Biochemist: The target is a pentapeptide repeat-containing protein from Nostoc: MEAEEVLQRYAAGQRNFCGVNLQGIYMRGVNLRGVNLSWADLSKASLMDVNLNEADLRGTCFKESFLILANLTEADLSYANFTSAYLTLANLSQTNLNQTNFTKANLTKANLTGARYLISTNLHQVIITDAIMPDGKVHSKMSLWKKTGICLKSWTKNGFYNCSHVKQ

The starting minibinder is: EERKDRENPGEYTKADKKEIAKLGDEILDLYVKKQGLKKPSPEIQKEIQELIDNSKTPDEAIEALEKLKEEVEKL

Here is the predicted structure of the unmutated complex.
Amino acid sequence: MEAEEVLQRYAAGQRNFCGVNLQGIYMRGVNLRGVNLSWADLSKASLMDVNLNEADLRGTCFKESFLILANLTEADLSYANFTSAYLTLANLSQTNLNQTNFTKANLTKANLTGARYLISTNLHQVIITDAIMPDGKVHSKMSLWKKTGICLKSWTKNGFYNCSHVKQ
Amino acid sequence: EERKDRENPGEYTKADKKEIAKLGDEILDLYVKKQGLKKPSPEIQKEIQELIDNSKTPDEAIEALEKLKEEVEKL
């Protein structure tokens, strides 16, 4: 399904796109508030600044997608797959994250305020630098290790994060 | 009156995000046009991401994106 068709159907009042194949689709800056894209394939999609507020995204595949600045507030992301997705500055506040996969995802500066069930997510190799955590506090440090050029993995109660090396 | 839209240098306000989205949009459109593509490559999208990730403040991110836009204009 092409981006024009998705937008035309949405404008006509359609909200059910469950299970659709939208792999590699380009929908930058579009408004899809309240859409049902549960179990859809949005892998490798270009979704910068998309509005998915209150969307049903259960089991949606976002592998390798670009979601920079995306508005995902209040979305149901349970079982969604964000493996290697780019979520810098994305708004994930008030989301349901039950069983969400963030393996290798980049959540730099993302907003997770009030997100539920983050402890149940897969955070293997996630980047969460400067993200706002579910309690509203900023996850700000890699502190000393980042400045010394030594990369040390740190584990938190909610998972672990990678740091970068100066040489890298 | 006291300014409260940025209490910390690293804080991204709604205005900052709107400007970043606008610049990102312009860069992607210009890159596609200059390269004769139908959609942006992963590489230019990753570069936008990296410039934002490596910026300490929104002003630095905006400045870096403005510089990238100028470079894309020269293609």
């Amino acid at each position: 399904m092409e981006a024009e068709e998705v937008l035309q159907r949405y404008a006509a009042g359609q909200r059910n796109f469950c299970g659709v194949n939208l792999q590699g689709i380009y929908m930058r800056g579009v408004n899809l508030r309240g859409v049902n894209l549960s179990w859809a394939d949005l892998s490798k999609a270009s979704l910068m600044d998309v509005n998915l507020n209150e969307a049903d995204l259960r089991g949606t595949c976002f592998k390798e997608s670009f979601l920079i600045l995306a508005n995902l507030t209040e979305a149901d992301l349970s079982y969604a797959n964000f493996t290697s997705a780019y979520l810098t500055l994305a708004n994930l506040s008030q989301t349901n994250l039950n069983q969400t996969n963030f393996t290798k995802a980049n959540l730099t500066k993302a907003n997770l305020t009030g997100a539920r069930y983050l402890i149940s997510t897969n955070l293997h190799q996630v980047i969460i630098t400067d993200a706002i955590m579910p309690d509203g506090k900023v996850h700000s440090k890699m502190s000393l290790w980042k400045k010394t050029g030594i990369c040390l993995k740190s584990w938190t109660k909610n998972g672990f994060y990678n740091c970068s090396h100066v040489k890298q | 009156e006291e300014r409260k839209d940025r209490e910390n240098p690293g804080e991204y306000t709604k205005a900052d995000k709107k400007e970043i989205a606008k610049l990102g949009d312009e860069i992607l459109d210009l890159y596609v046009k200059k390269q004769g593509l139908k959609k942006p490559s992963p590489e230019i999208q990753k570069e936008i991401q990296e410039l934002i990730d490596n910026s300490k403040t929104p002003d630095e991110a905006i400045e870096a994106l403005e510089k990238l836009k100028e470079e894309v204009e020269k293609l």

Structural biologist: All structures and binding effects here are computational predictions, with no experimental measurements behind them.

Biochemist: What does Y12H, in a binder loop, do?

Structural biologist: It ranks far lower than the start. Tyrosine rests against the target's L89 and K109, while histidine finds no lasting partner. Binder Q49 also stops packing against target T88, so the cost may extend beyond the loop.

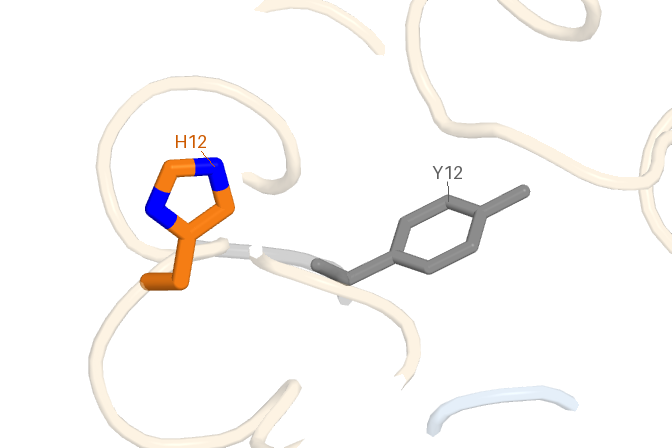
Y12H is shown with the old binder laid onto the new pose, the old side chain gray and the new orange; target residues, blue in close-ups, are too distant to appear. Only one of the repeated predictions is pictured each time, with dashes for its possible hydrogen bonds; some don't hold up in repeat predictions, and the text doesn't count them.

Biochemist: And P42T/Q45E, in helix 2?

Structural biologist: The ranking is essentially unchanged, so the start stays. Both positions still touch target F66, and glutamate, with glutamine's reach, keeps the hydrogen bond to target S46.

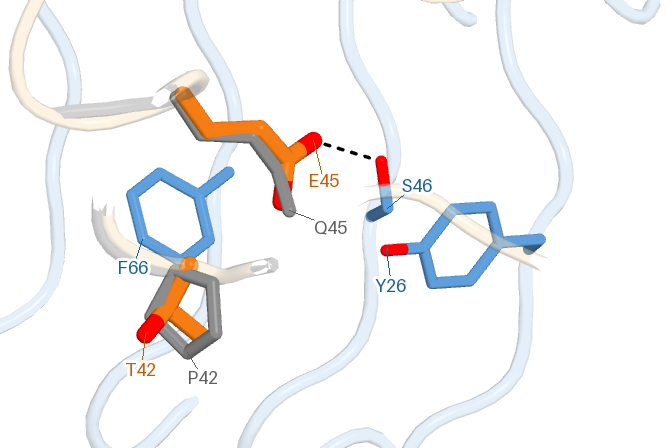
P42T/Q45E is shown with target Y26, S46 and F66.

Biochemist: What about the loop mutation P40A together with Q45N?

Structural biologist: Predicted affinity decreases. Alanine still meets target Y26, and asparagine keeps target S46 and F66. However, binder K39 loses its hydrogen bond to the target's G24 backbone, and binder P42 leaves F66, suggesting that this stretch sits less snugly.

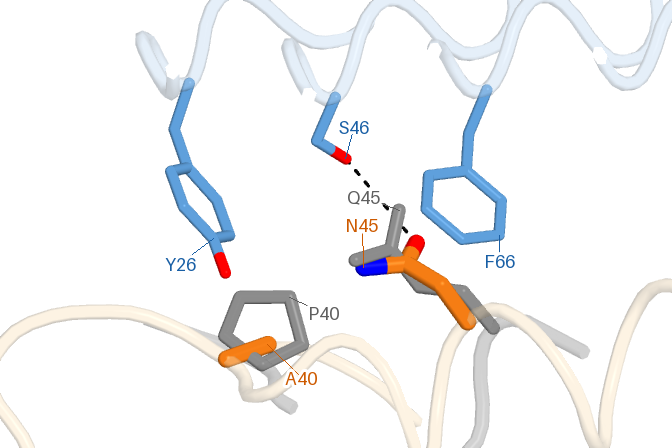
P40A/Q45N appears beside target Y26, S46 and F66.

Biochemist: How does A21R/P40L fare?

Structural biologist: It is far inferior by the score. Arginine, in helix 1, adds a salt bridge to its existing neighbour, target D49, and leucine stays against target Y26, while binder K39 loses its bond to target G24. These contacts hardly explain so large a drop, and neither mutation can be singled out.

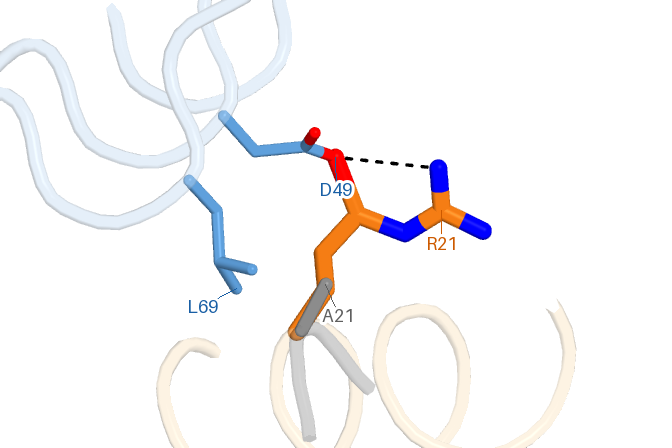
A21R is shown with target D49 and L69.

Biochemist: What happens with L28F in helix 1?

Structural biologist: The modelled interface deteriorates. Phenylalanine touches target R28 and M48 as leucine does, but its bulk may shift the binder: P40 gains a backbone hydrogen bond to target Y26, while K39 loses target G24 and Q49 no longer packs against target T88.

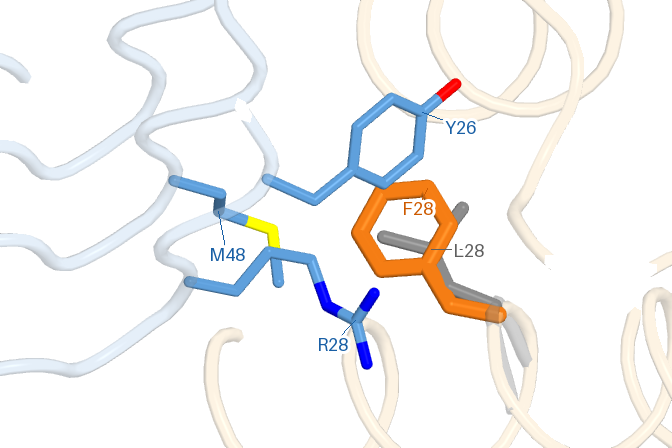
L28F appears with target Y26, R28 and M48.

Biochemist: And Q45N alone?

Structural biologist: It is predicted to impair binding severely. Shorter by a methylene, asparagine keeps target F66 but misses the S46 hydrogen bond, and binder K39, P42 and Q49 lose contacts too. Reach seems to matter, although the milder result with P40A suggests that the loop can partly compensate.

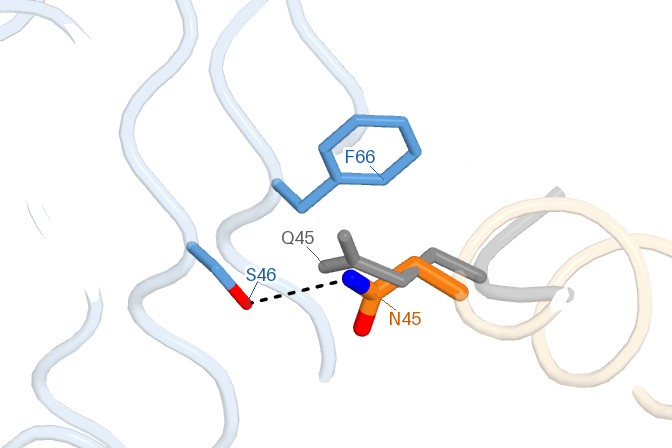
Q45N is shown beside target S46 and F66.

Biochemist: What comes of D25M/Q49F, in helices 1 and 2?

Structural biologist: This step ranks lower than the start. Methionine lies against target R28 and D49 but cannot form aspartate's salt bridge to R28. Phenylalanine keeps glutamine's packing with target I68, Y86 and T88 and adds N106, but gives up the T88 hydrogen bond. The added nonpolar contact apparently fails to repay the losses.

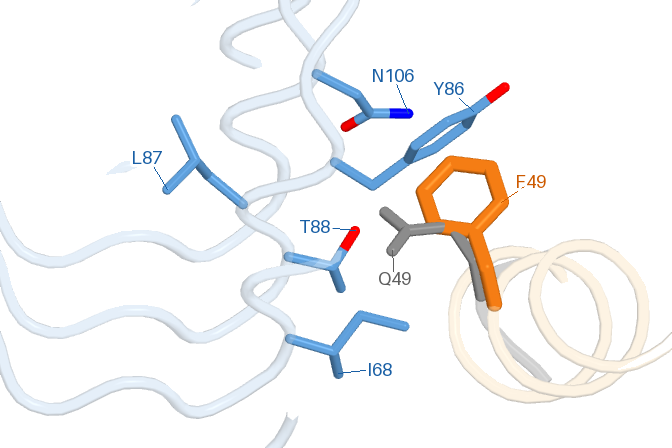
Q49F appears among target I68, Y86, T88 and N106.

Biochemist: What does D25Q do?

Structural biologist: Predicted affinity increases, and this becomes the running best. The salt bridge to target R28 gives way to hydrogen bonds with target R28 and D49. A neutral amide can both donate and accept, and it may relieve repulsion from D49. Binder D29 also gains a hydrogen bond to target Y26, and binder I48 meets target M48, though binder Q49 loses target T88.

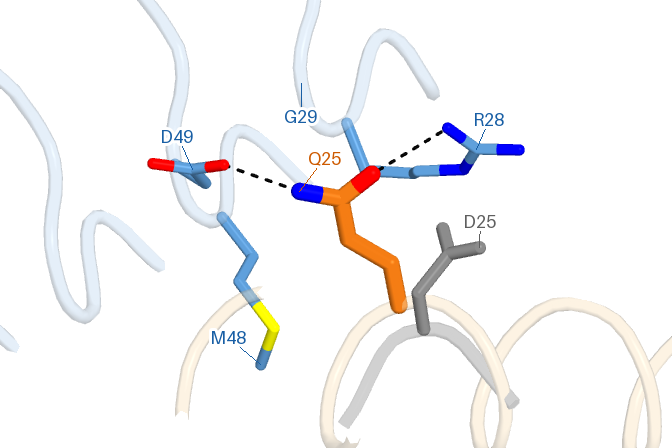
D25Q is shown with target R28, M48 and D49.

Biochemist: On that design, what about I20T/Q49H?

Structural biologist: It ranks far below the running best. Histidine adds hydrogen bonds to target T88 and N106, and threonine, in helix 1, still touches target L69. But binder Q25 loses its bond to target R28, and binder P42 and I52 part from target F66 and T88, respectively. Those losses, or a small polar residue facing leucine, may outweigh the gains.

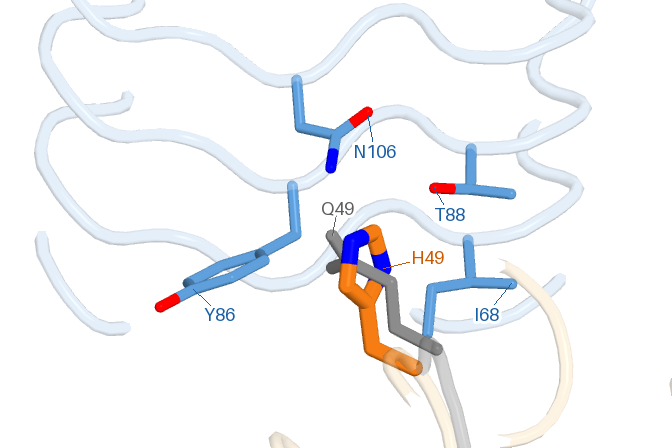
Q49H appears with target I68, Y86, T88 and N106.

Biochemist: And Q45Y?

Structural biologist: The modelled interface deteriorates sharply. Tyrosine retains the hydrogen bond to target S46 and the contact with F66, yet binder I48 comes away from target M48. The ring may be too large for helix 2 to settle as before.

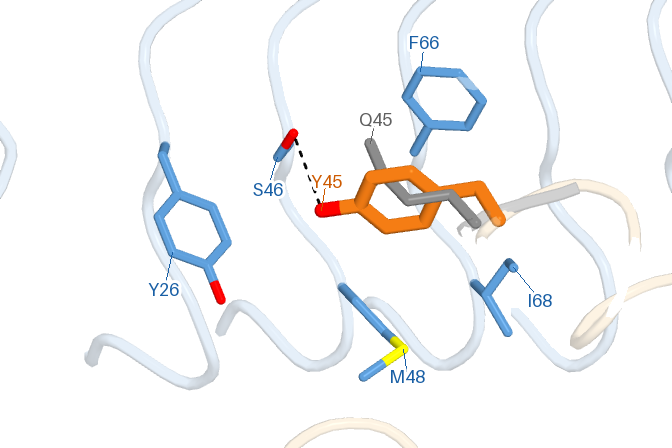
Q45Y is shown among target Y26, S46, M48, F66 and I68.

Biochemist: How does Q49N/S55E compare?

Structural biologist: It is inferior by the score. Asparagine keeps target I68 and Y86 and restores a hydrogen bond to T88, while loop position 55 only grazes target K109 either way. The contacts leave this decline unexplained.

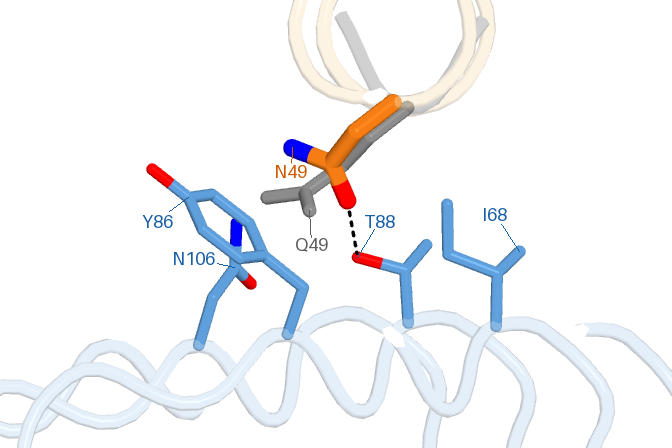
Q49N appears beside target I68, Y86, T88 and N106.

Biochemist: What about Q25K/Q49V?

Structural biologist: The pair is predicted to improve binding, and both mutations are carried forward. Lysine lies against target R28 without glutamine's hydrogen bonds, and valine keeps target I68 and Y86. A compact hydrophobic residue plausibly suits that patch, and lysine may benefit from target D49's charge, though no salt bridge appears. Neither mutation can take the credit alone.

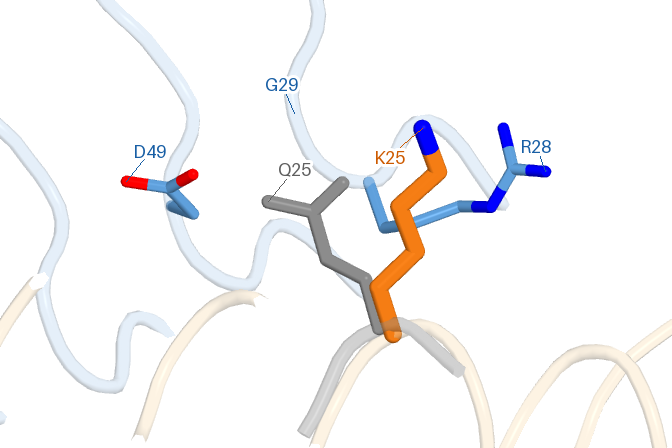
Q25K is shown with target R28, G29 and D49.

Biochemist: And I52Q/D53Y, in helix 2?

Structural biologist: That step ranks far lower. Beforehand, isoleucine sits against target T88 and L89, and aspartate hydrogen-bonds to target T88 and N106. The variant cannot be placed reliably, so disruption of those contacts is only an inference.

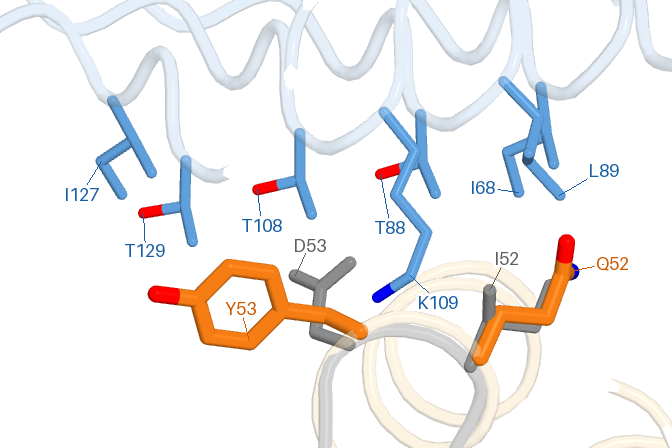
I52Q/D53Y is laid onto the earlier design's pose, near target T88, L89, T108 and K109.

Biochemist: What does Q45A do?

Structural biologist: Predicted affinity decreases steeply. Alanine still touches target F66 but has no side-chain group to bond with S46, and binder I48 loses target M48. This again suggests a need for length and a polar tip.

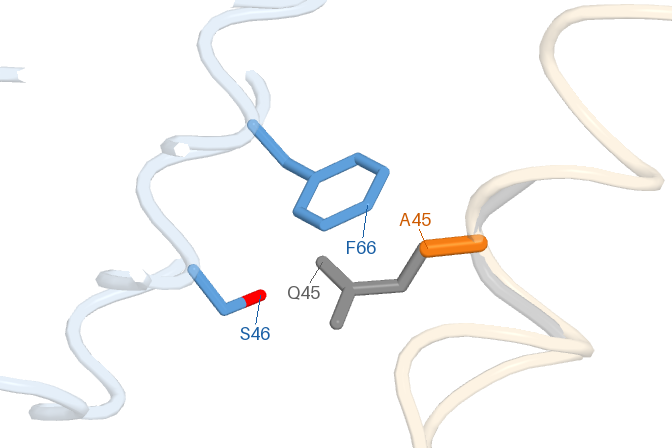
Q45A appears with target S46 and F66.

Biochemist: How about Y12E/K38R, both in loops?

Structural biologist: It ranks about level with the running best and is not kept. Glutamate gives up tyrosine's contacts with target L89 and K109, while a new backbone hydrogen bond between binder S55 and K109 may compensate. Either residue at position 38 only brushes target Y26.

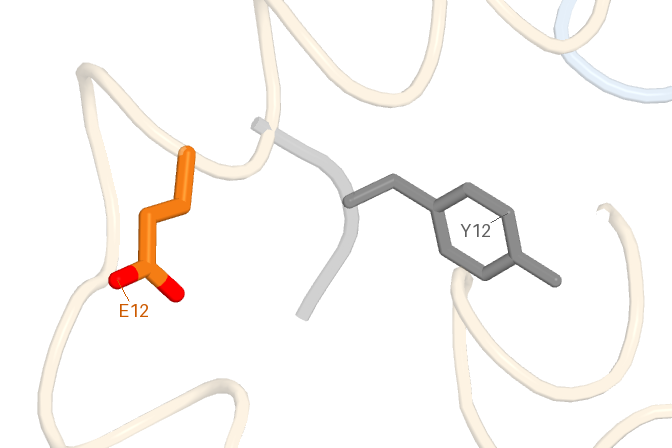
Y12E is shown with the old binder laid onto the new pose and no target residue near enough to draw.

Biochemist: And I52Y?

Structural biologist: It is predicted to impair binding greatly. Tyrosine keeps target T88 and L89, adds I68 and gains a backbone hydrogen bond to K109. The contacts do not account for the drop, though the larger ring may fit with strain.

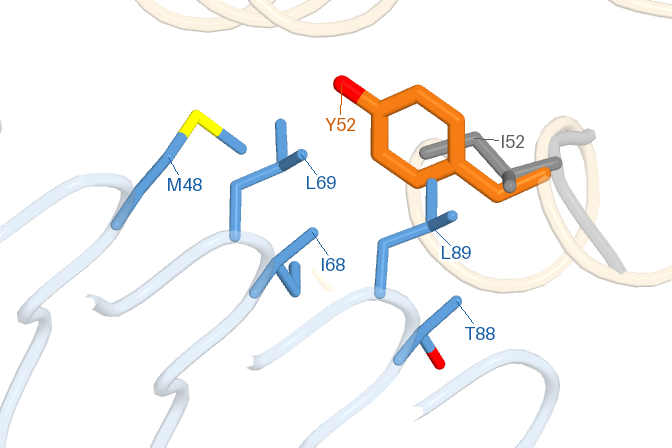
I52Y appears among target I68, L69, T88 and L89.

Biochemist: What happens with Y12Q?

Structural biologist: Predicted affinity holds about steady, and tyrosine stays. Again the contacts with target L89 and K109 vanish while binder S55 gains a backbone bond to K109. Losing tyrosine's packing therefore seems insufficient to explain Y12H, though that mutation sits on the starting design.

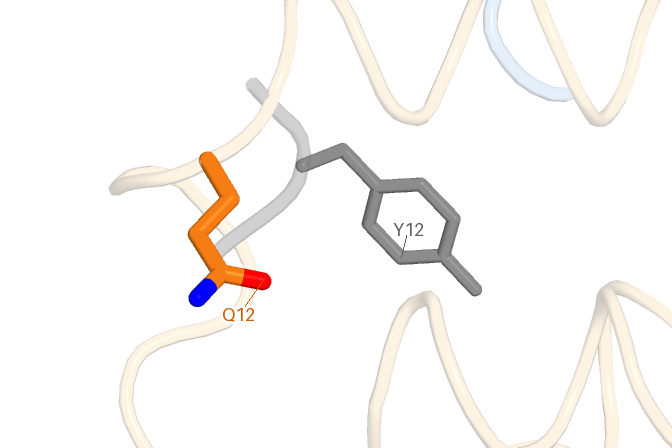
Y12Q is shown with the old binder laid onto the new pose and no target residue within drawing range.

Biochemist: Which design is best overall?

Structural biologist: The one carrying D25K/Q49V relative to the start. It is superior to the start by the score, and its interface is confidently predicted: EERKDRENPGEYTKADKKEIAKLGKEILDLYVKKQGLKKPSPEIQKEIVELIDNSKTPDEAIEALEKLKEEVEKL

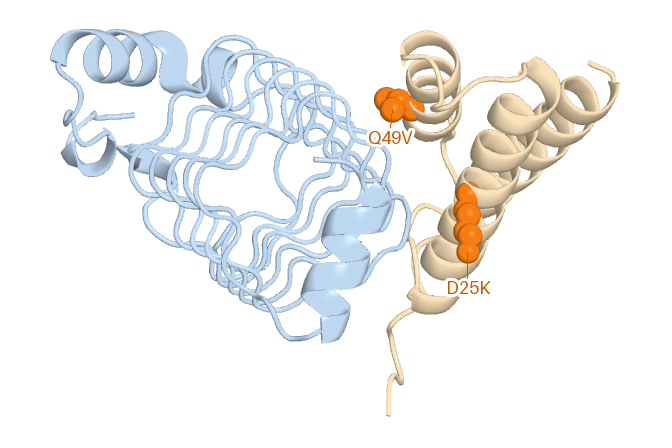
The final complex shows the target in pale blue and the binder in pale orange, with D25K/Q49V as orange spheres.

Biochemist: So what does this target want from a binder?

Structural biologist: The predictions favor a polar side chain of glutamine's length at binder position 45, reaching target S46 and F66. Glutamate is tolerated there alongside P42T. At position 25, facing target R28 and D49, they prefer glutamine to aspartate, and lysine ranks higher still when paired with valine at 49, against target I68 and Y86.

They also favor keeping aliphatic I52 against target T88 and L89, and L28 against target M48. The best model retains binder D53 bonded to target T88 and N106, D29 to target Y26 and R28, and K39 to target G24, although no step isolates those residues. Position 12 looks more permissive in that design.

The changes to avoid are shorter or bulkier residues at 45 and aromatic rings at 28 or 52. An added hydrogen bond or salt bridge does not by itself raise predicted affinity, so each is best judged together with what happens across the rest of the interface.